Scientist: The target is an ArsR-type helix-turn-helix protein from Actinomycetes. Where does our 65-residue minibinder sit on it?

Target: MTTTTAPNAPSASAPSATTTTACCGITTPGGLTREQAETNATLLKAVADPVRLRLLSIIRDSEGGEACVCDLTPAVGLAQPTVSHHLKVLTEAGLIEREKRGTWAWFRVVPSRLEDVRSIFA

Starting binder: SLSREEVVRHITQGYLELQFLPEESREEQEALLARLEALRKQANPENAAKIQGIIDRARAIIAAQ

Predicted structure:
């Protein structure tokens, strides 16, 4: 294990270089960079849809944390092209992974990516 | 031969494969087309039309690469 820089007491050691005083008297040195905010917003947009939240919950709660596409379409009661679109969006966001087993696609949630969502507001 | 319900499940898989088709190898793309054409021959007219639509879109995606 190399140096994991747990913020060694000096959470203040470098971040003030990016700080400007906020108009309302609260300054948060080293808040999200523009790039981090854009990345987080893209991730949040991928989860911000009722169908996609339902799909994530169904896959997560399925045995072994995975589900076949053949079970997902009837579970949400939507047309096949619609479900396929949402699964693609979730896959592109890294929230689920697709694996072909024979002719059938299986999906599983990616736990570290779910943690990324939770940690935006931790 | 497949039941009507089994054909519908394969149509569902076909729509999904279209979403990921640009990421697949040429061999996998051609395998999809072959399976869909075989499936279309087994399907009733309504499902055959859906399968043909998937085939047409797959060919368009492959040709655009």
């Amino acid at each position: 294990m190399t140096t994991t820089t747990a913020p060694n007491a000096p959470s203040a050691s470098a971040p003030s270089a990016t700080t400007t005083t906020a108009c309302c008297g609260i300054t948060t040195p080293g808040g999200l960079t523009r790039e981090q905010a854009e990345t987080n917003a893209t991730l949040l947009k991928a989860v911000a849809d009722p169908v996609r939240l339902r799909l994530l919950s169904i896959i997560r709660d399925s045995e072994g944390g995975e589900a076949c596409v053949c079970d997902l379409t009837p579970a949400v009661g939507l047309a096949q092209p619609t479900v396929s679109h949402h699964l693609k969006v979730l896959t592109e966001a890294g929230l689920i992974e697709r694996e072909k087993r024979g002719t059938w696609a299986w999906f599983r949630v990616v736990p570290s990516r779910l943690e990324d969502v939770r940690s935006i507001f931790a | 031969s497949l039941s009507r319900e089994e054909v519908v499940r394969h149509i569902t898989q076909g729509y999904l494969e279209l979403q990921f088709l640009p990421e697949e190898s040429r061999e996998e793309q051609e395998a999809l087309l072959a399976r869909l054409e075989a499936l279309r021959k087994q399907a009733n007219p309504e499902n055959a039309a859906k399968i043909q639509g998937i085939i047409d879109r797959a060919r368009a995606i492959i040709a655009a690469q």

Colleague: Its first helix lies across a site built from the target's helices, including V69, C70, Q80, S84 and K88, and its strands, including R98, K100 and W104. Every structure and binding outcome here comes from a prediction model, with nothing measured. Each mutant is compared with the baseline, the best design so far.

Scientist: Take Q19I. The binder's Q19 rests against the target's S84 and K88, with a backbone hydrogen bond to K88. What does isoleucine do?

Colleague: It ranks lower, and the mutant cannot be placed reliably on the target. A branched, nonpolar side chain probably suits these polar neighbors less well than glutamine.

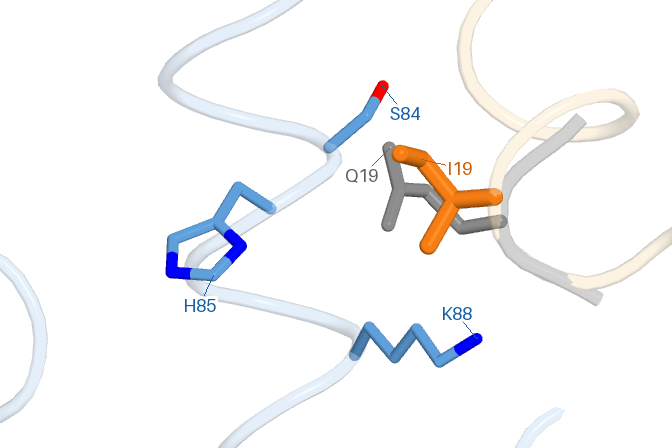
Q19I near the target's S84, H85 and K88, with the old side chain gray, the new one orange and target residues blue. The close-ups each come from a single predicted structure, whose polar contacts are dashed; the text counts only contacts that most of the models share.

Scientist: What about E24R? E24, in a binder loop, forms a salt bridge with the target's R98.

Colleague: That is a predicted loss, with no dependable pose. Reversing the charge presumably turns attraction to R98 into repulsion.

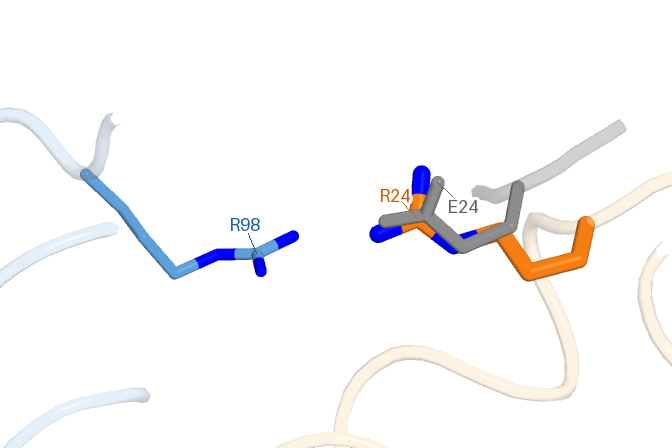
E24R beside the target's R98.

Scientist: H10G/E23N changes two binder residues: H10 lies against the target's W104, and E23 pairs with its K88.

Colleague: The pair is predicted to be deleterious, and the binder's position becomes uncertain. Glycine gives up the ring and tends to loosen helices, while asparagine gives up the charge. Either could be responsible.

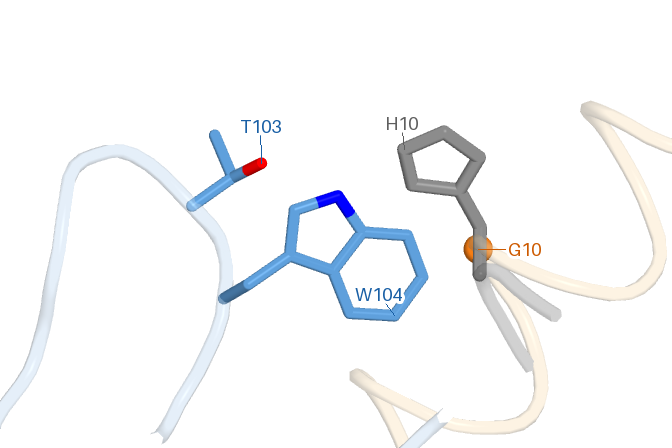
H10G with the target's T103 and W104.

Scientist: And T12A/E23M? The binder's T12 touches the target's T73 and Q80, and E23 has that salt bridge to K88.

Colleague: This mutant scores above the baseline and takes its place. A12 keeps only the Q80 contact, and M23 has no lasting partner. Elsewhere, the binder's V8 gains a backbone hydrogen bond to Q80, and its E17 gains a salt bridge to the target's K100. Small, helix-friendly alanine may let the helix settle differently, though this pair cannot separate the two replacements.

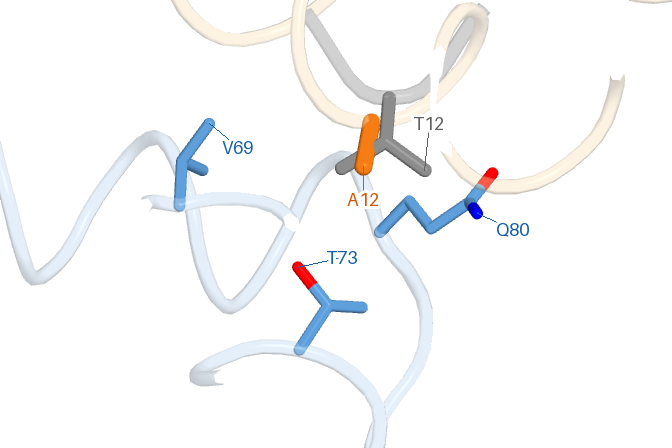
T12A among the target's V69, T73 and Q80.

Scientist: How does I11V/E17N fare? The binder's I11 only grazes the target's Q80, while E17 now pairs with K100.

Colleague: It brings a large predicted loss, and no trustworthy complex emerges. Removing the charge that faces K100 is a plausible cause, but both new residues are also poorer helix formers.

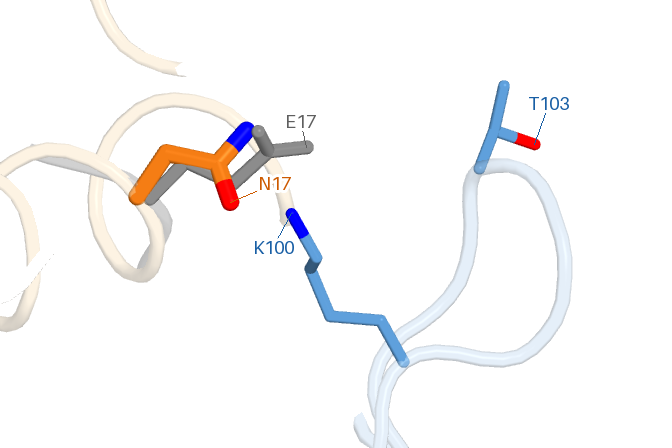
E17N near the target's K100 and T103.

Scientist: Then L16D. The binder's L16 nestles against the target's V69, S84, L87 and F107, with a backbone hydrogen bond to S84.

Colleague: Aspartate is predicted to boost binding, and it joins the baseline. D16 retains the V69 contact and the S84 bond, and adds a salt bridge to the target's R98. The pocket looks mostly hydrophobic, but an arginine is within reach, and pairing with it apparently outweighs the packing given up.

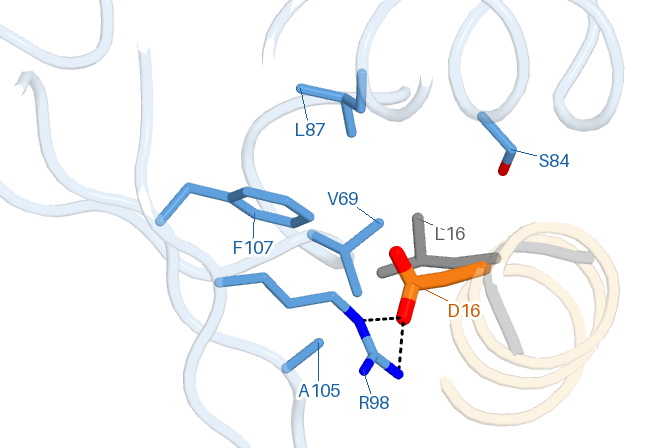
L16D surrounded by the target's V69, S84, L87, R98, A105 and F107.

Scientist: M23E would put glutamate back where the binder's methionine has no stable contact. What happens?

Colleague: It ranks higher and is carried forward. E23 recovers its salt bridge with the target's K88, which seems to outweigh the like charge of the target's nearby E92. This also suggests that T12A was the useful half of the earlier pair.

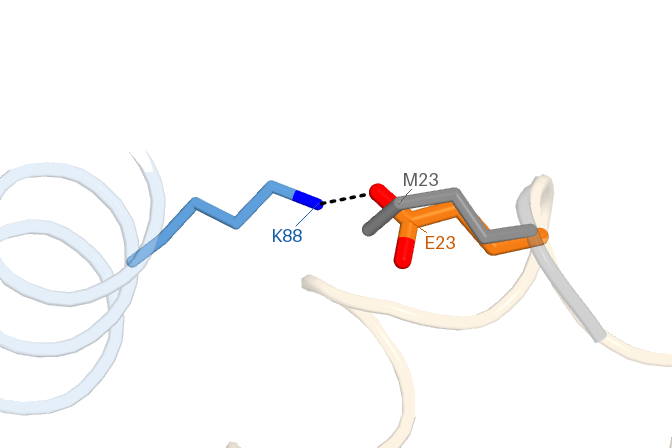
M23E beside the target's K88.

Scientist: What about Q13L? The binder's Q13 lies against the target's T103 and W104, and hydrogen bonds to the backbone of T103 and A105.

Colleague: Leucine scores below the baseline. It still touches T103 and W104, but has no amide to make those bonds. Exposed backbone groups along the target's strand probably need a polar partner.

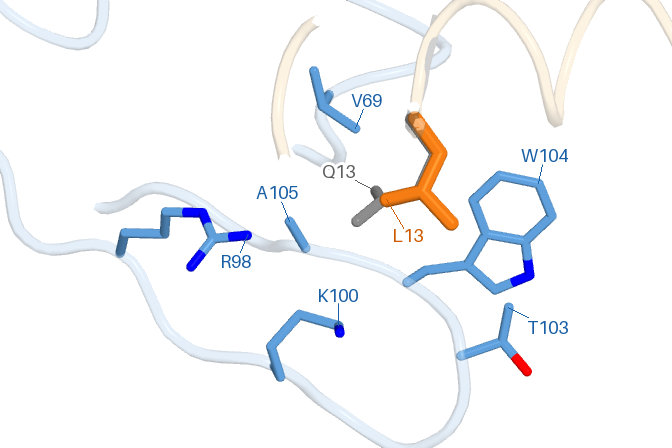
Q13L with the target's V69, R98, K100, T103, W104 and A105.

Scientist: R40K is in the binder's second helix, where R40 makes no persistent contact with the target.

Colleague: It is predicted to be neutral, so R40 stays. Lysine finds no partner either, and although the binder's Q13 loses its packing against the target's T103, a charge-preserving swap away from the site appears to matter little.

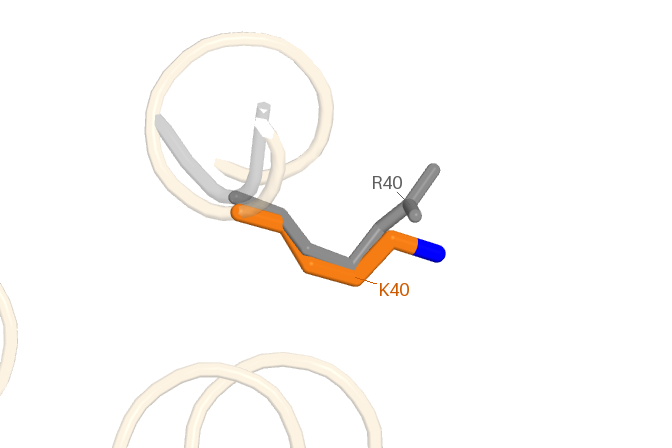
R40K, with no target residue close enough to be drawn.

Scientist: And R35F, in the same helix? The binder's R35 sits close to the target's K100, positive next to positive.

Colleague: Phenylalanine is predicted to diminish binding sharply, leaving the pose unresolved. The contacts don't explain that, since removing a like charge might be expected to help. Perhaps the ring disturbs how the binder's helices fit together.

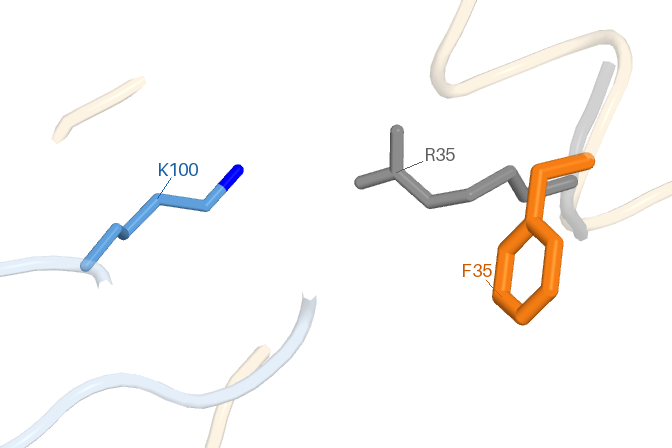
R35F, laid onto the earlier design's pose, near the target's K100.

Scientist: How about Y15F/F20L? The binder's Y15 leans on the target's Q80 and P81, and F20 covers its K88, T91 and R98.

Colleague: Together they rank far lower, with no credible placement on the target. One replacement removes a hydroxyl, and the other trades a flat ring for a smaller, branched group. Either feature could matter, and their effects can't be separated here.

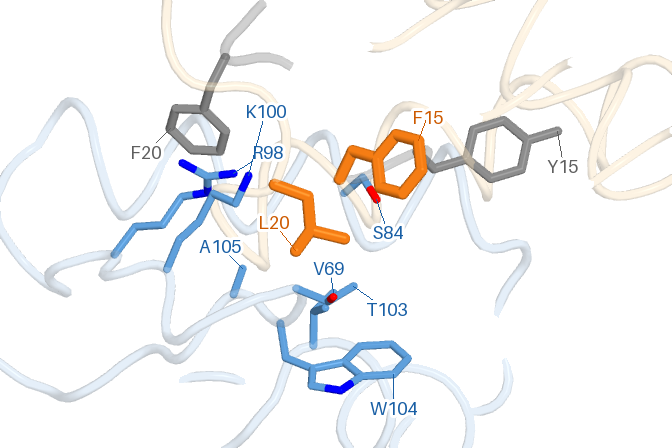
Y15F/F20L, laid onto the earlier design's pose, with target residues including V69, S84, R98 and W104.

Scientist: Suppose only that phenylalanine changes, as F20K, against the same K88, T91 and R98?

Colleague: The result is a large predicted loss, and the docking is unreliable. An aromatic ring can lie along lysine and arginine side chains and interact favorably with their charges. Lysine likely forfeits that and adds repulsion.

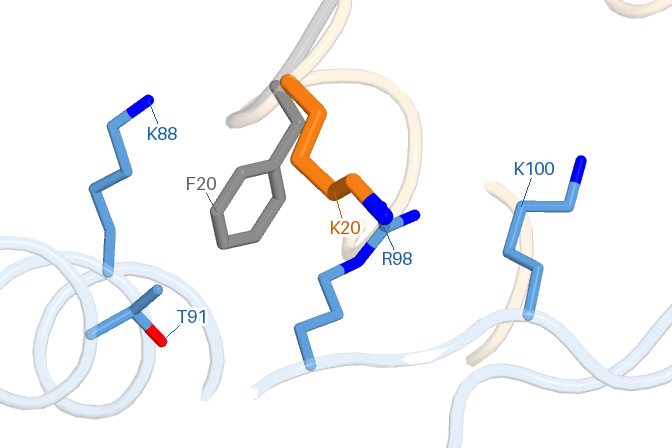
F20K, laid onto the earlier design's pose, with the target's K88, T91, R98 and K100.

Scientist: Consider R9M. In this baseline, the binder's R9 lies along the target's C70 and W104 and forms a salt bridge with its D71.

Colleague: Methionine ranks about level, and the baseline keeps arginine. M9 preserves both packing contacts without the salt bridge, which suggests that a long, flexible chain matters more here than charge.

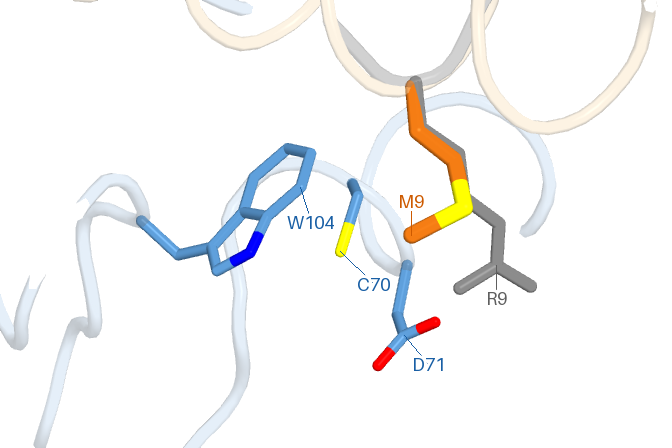
R9M with the target's C70, D71 and W104.

Scientist: And R9F, putting a ring where arginine meets C70, D71 and W104?

Colleague: That scores far below the baseline, without a convincing pose. Since methionine manages without the charge, shape is the likelier problem: a broad, rigid ring may not fit where a slender chain does.

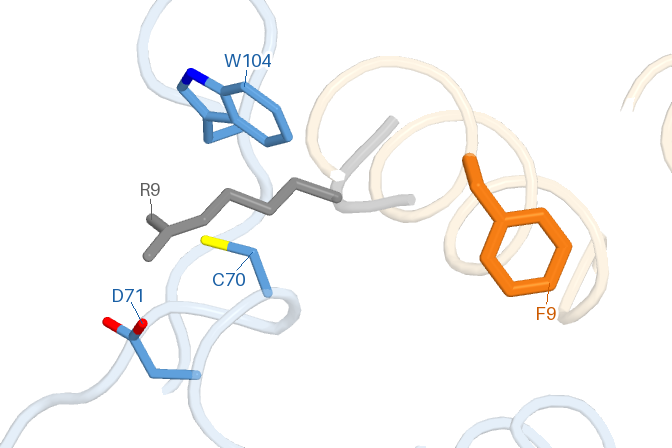
R9F, laid onto the earlier design's pose, with the target's C70, D71 and W104.

Scientist: What does E17M do to the binder glutamate that pairs with the target's K100?

Colleague: It is predicted to be strongly deleterious. M17 touches K100 but cannot form a salt bridge. The binder also loses a contact between its D16 and the target's F107, along with E23's bridge to K88. As the asparagine-containing pair hinted, a negative charge here seems to help anchor the helix.

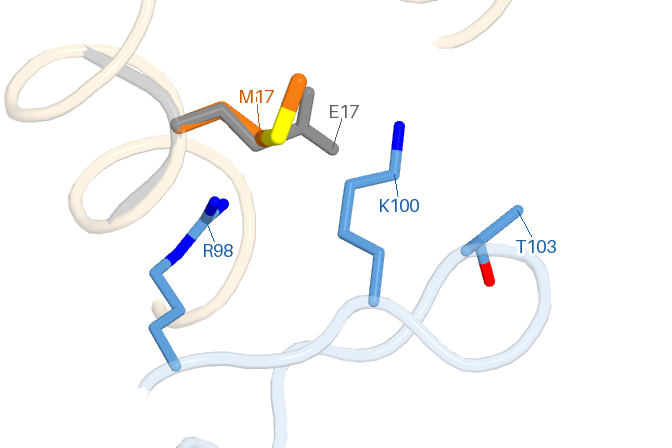
E17M near the target's R98, K100 and T103.

Scientist: Y15H offers a different ring where the binder's tyrosine meets the target's Q80 and P81. How does it compare?

Colleague: It ranks much lower, and no binding arrangement is well supported. Histidine is smaller and more polar, so it may cover the proline less effectively. With the phenylalanine-containing pair also scoring poorly, tyrosine's size and hydroxyl could both count.

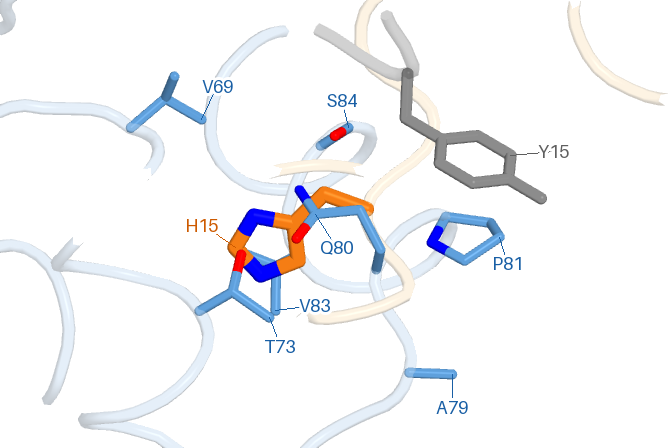
Y15H, laid onto the earlier design's pose, with target residues including Q80, P81 and S84.

Scientist: E17D shortens the binder's acidic side chain that pairs with the target's K100. What is the effect?

Colleague: It is a predicted gain, and becomes the baseline. D17 forms salt bridges with both R98 and K100, so the shorter chain seems to place its charge where both can reach it. The binder's V8 regains its backbone bond to Q80, while Q13 picks up contact with the target's V69 and gives up its bond to the T103 backbone.

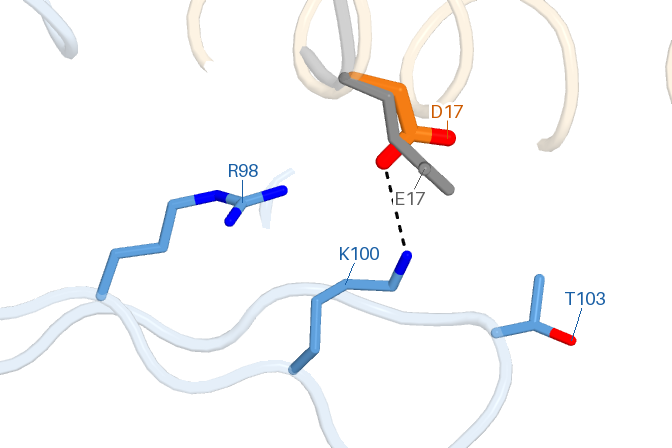
E17D with the target's R98, K100 and T103.

Scientist: What about H10Q/Q13L? The binder's H10 rests on the target's W104. Q13 now touches V69, T103 and W104, and hydrogen bonds to the backbone of A105.

Colleague: The combination is predicted to diminish binding greatly. Q10 leaves W104 and just brushes T103. L13 contacts V69, C70 and W104 but lacks the A105 bond, and V8's bond to Q80 disappears. Q13L was already unfavorable alone, and losing histidine's ring may add to the cost, although H10Q isn't isolated.

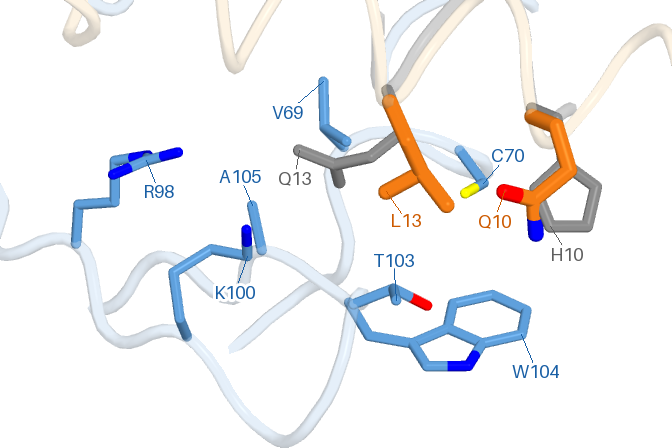
H10Q/Q13L with target residues including V69, C70, T103, W104 and A105.

Scientist: And Q19S, where the binder's glutamine lies against the target's S84 and K88 and makes a backbone bond to K88?

Colleague: Serine scores well below the baseline, and the binder has no dependable position. It is polar, but probably too short to span that surface. Taken with isoleucine, this suggests the position needs both reach and polarity.

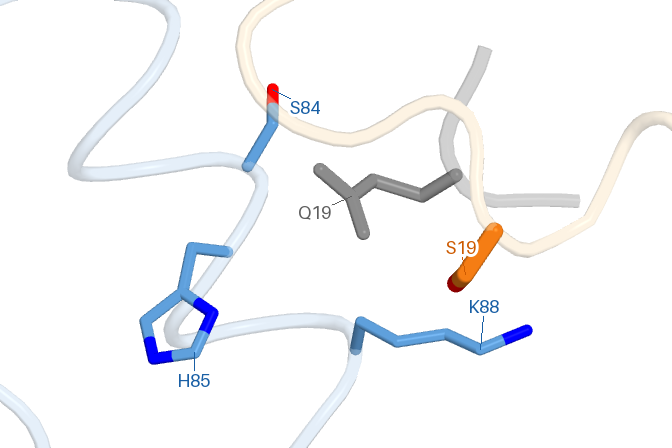
Q19S, laid onto the earlier design's pose, with the target's S84, H85 and K88.

Scientist: So which design is best overall?

Colleague: The one carrying T12A/L16D/E17D, with its original glutamate restored at position 23. It ranks far higher than the start, and its predicted interface is confident.

Final binder: SLSREEVVRHIAQGYDDLQFLPEESREEQEALLARLEALRKQANPENAAKIQGIIDRARAIIAAQ

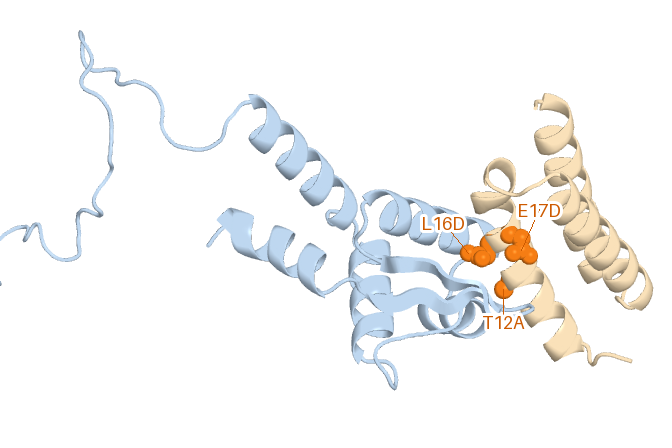
The final complex, with the target pale blue, the binder pale orange and the side chains that differ from the start as orange spheres.

Scientist: What does this target want from a binder?

Colleague: The predictions favor a helix that presents acidic groups to the target's basic patch: aspartate at binder position 16 for R98, aspartate at 17 for R98 and K100, and glutamate at 23 for K88. They favor phenylalanine at 20 over K88, T91 and R98, and tyrosine at 15 against Q80 and P81. Glutamine suits position 13, where it bonds to the target's backbone, and 19, where it reaches along S84 and K88. Position 9 takes a long, flexible chain against C70 and W104. The support for a small alanine at 12 and histidine at 10 is less direct, because neither position changes alone.

They disfavor a positive charge at binder positions 20 or 24, removing the charge at 17, and phenylalanine at 9 or 35. Histidine at 15, serine at 19 and hydrophobic replacements for the glutamines at 13 and 19 are also predicted to weaken binding.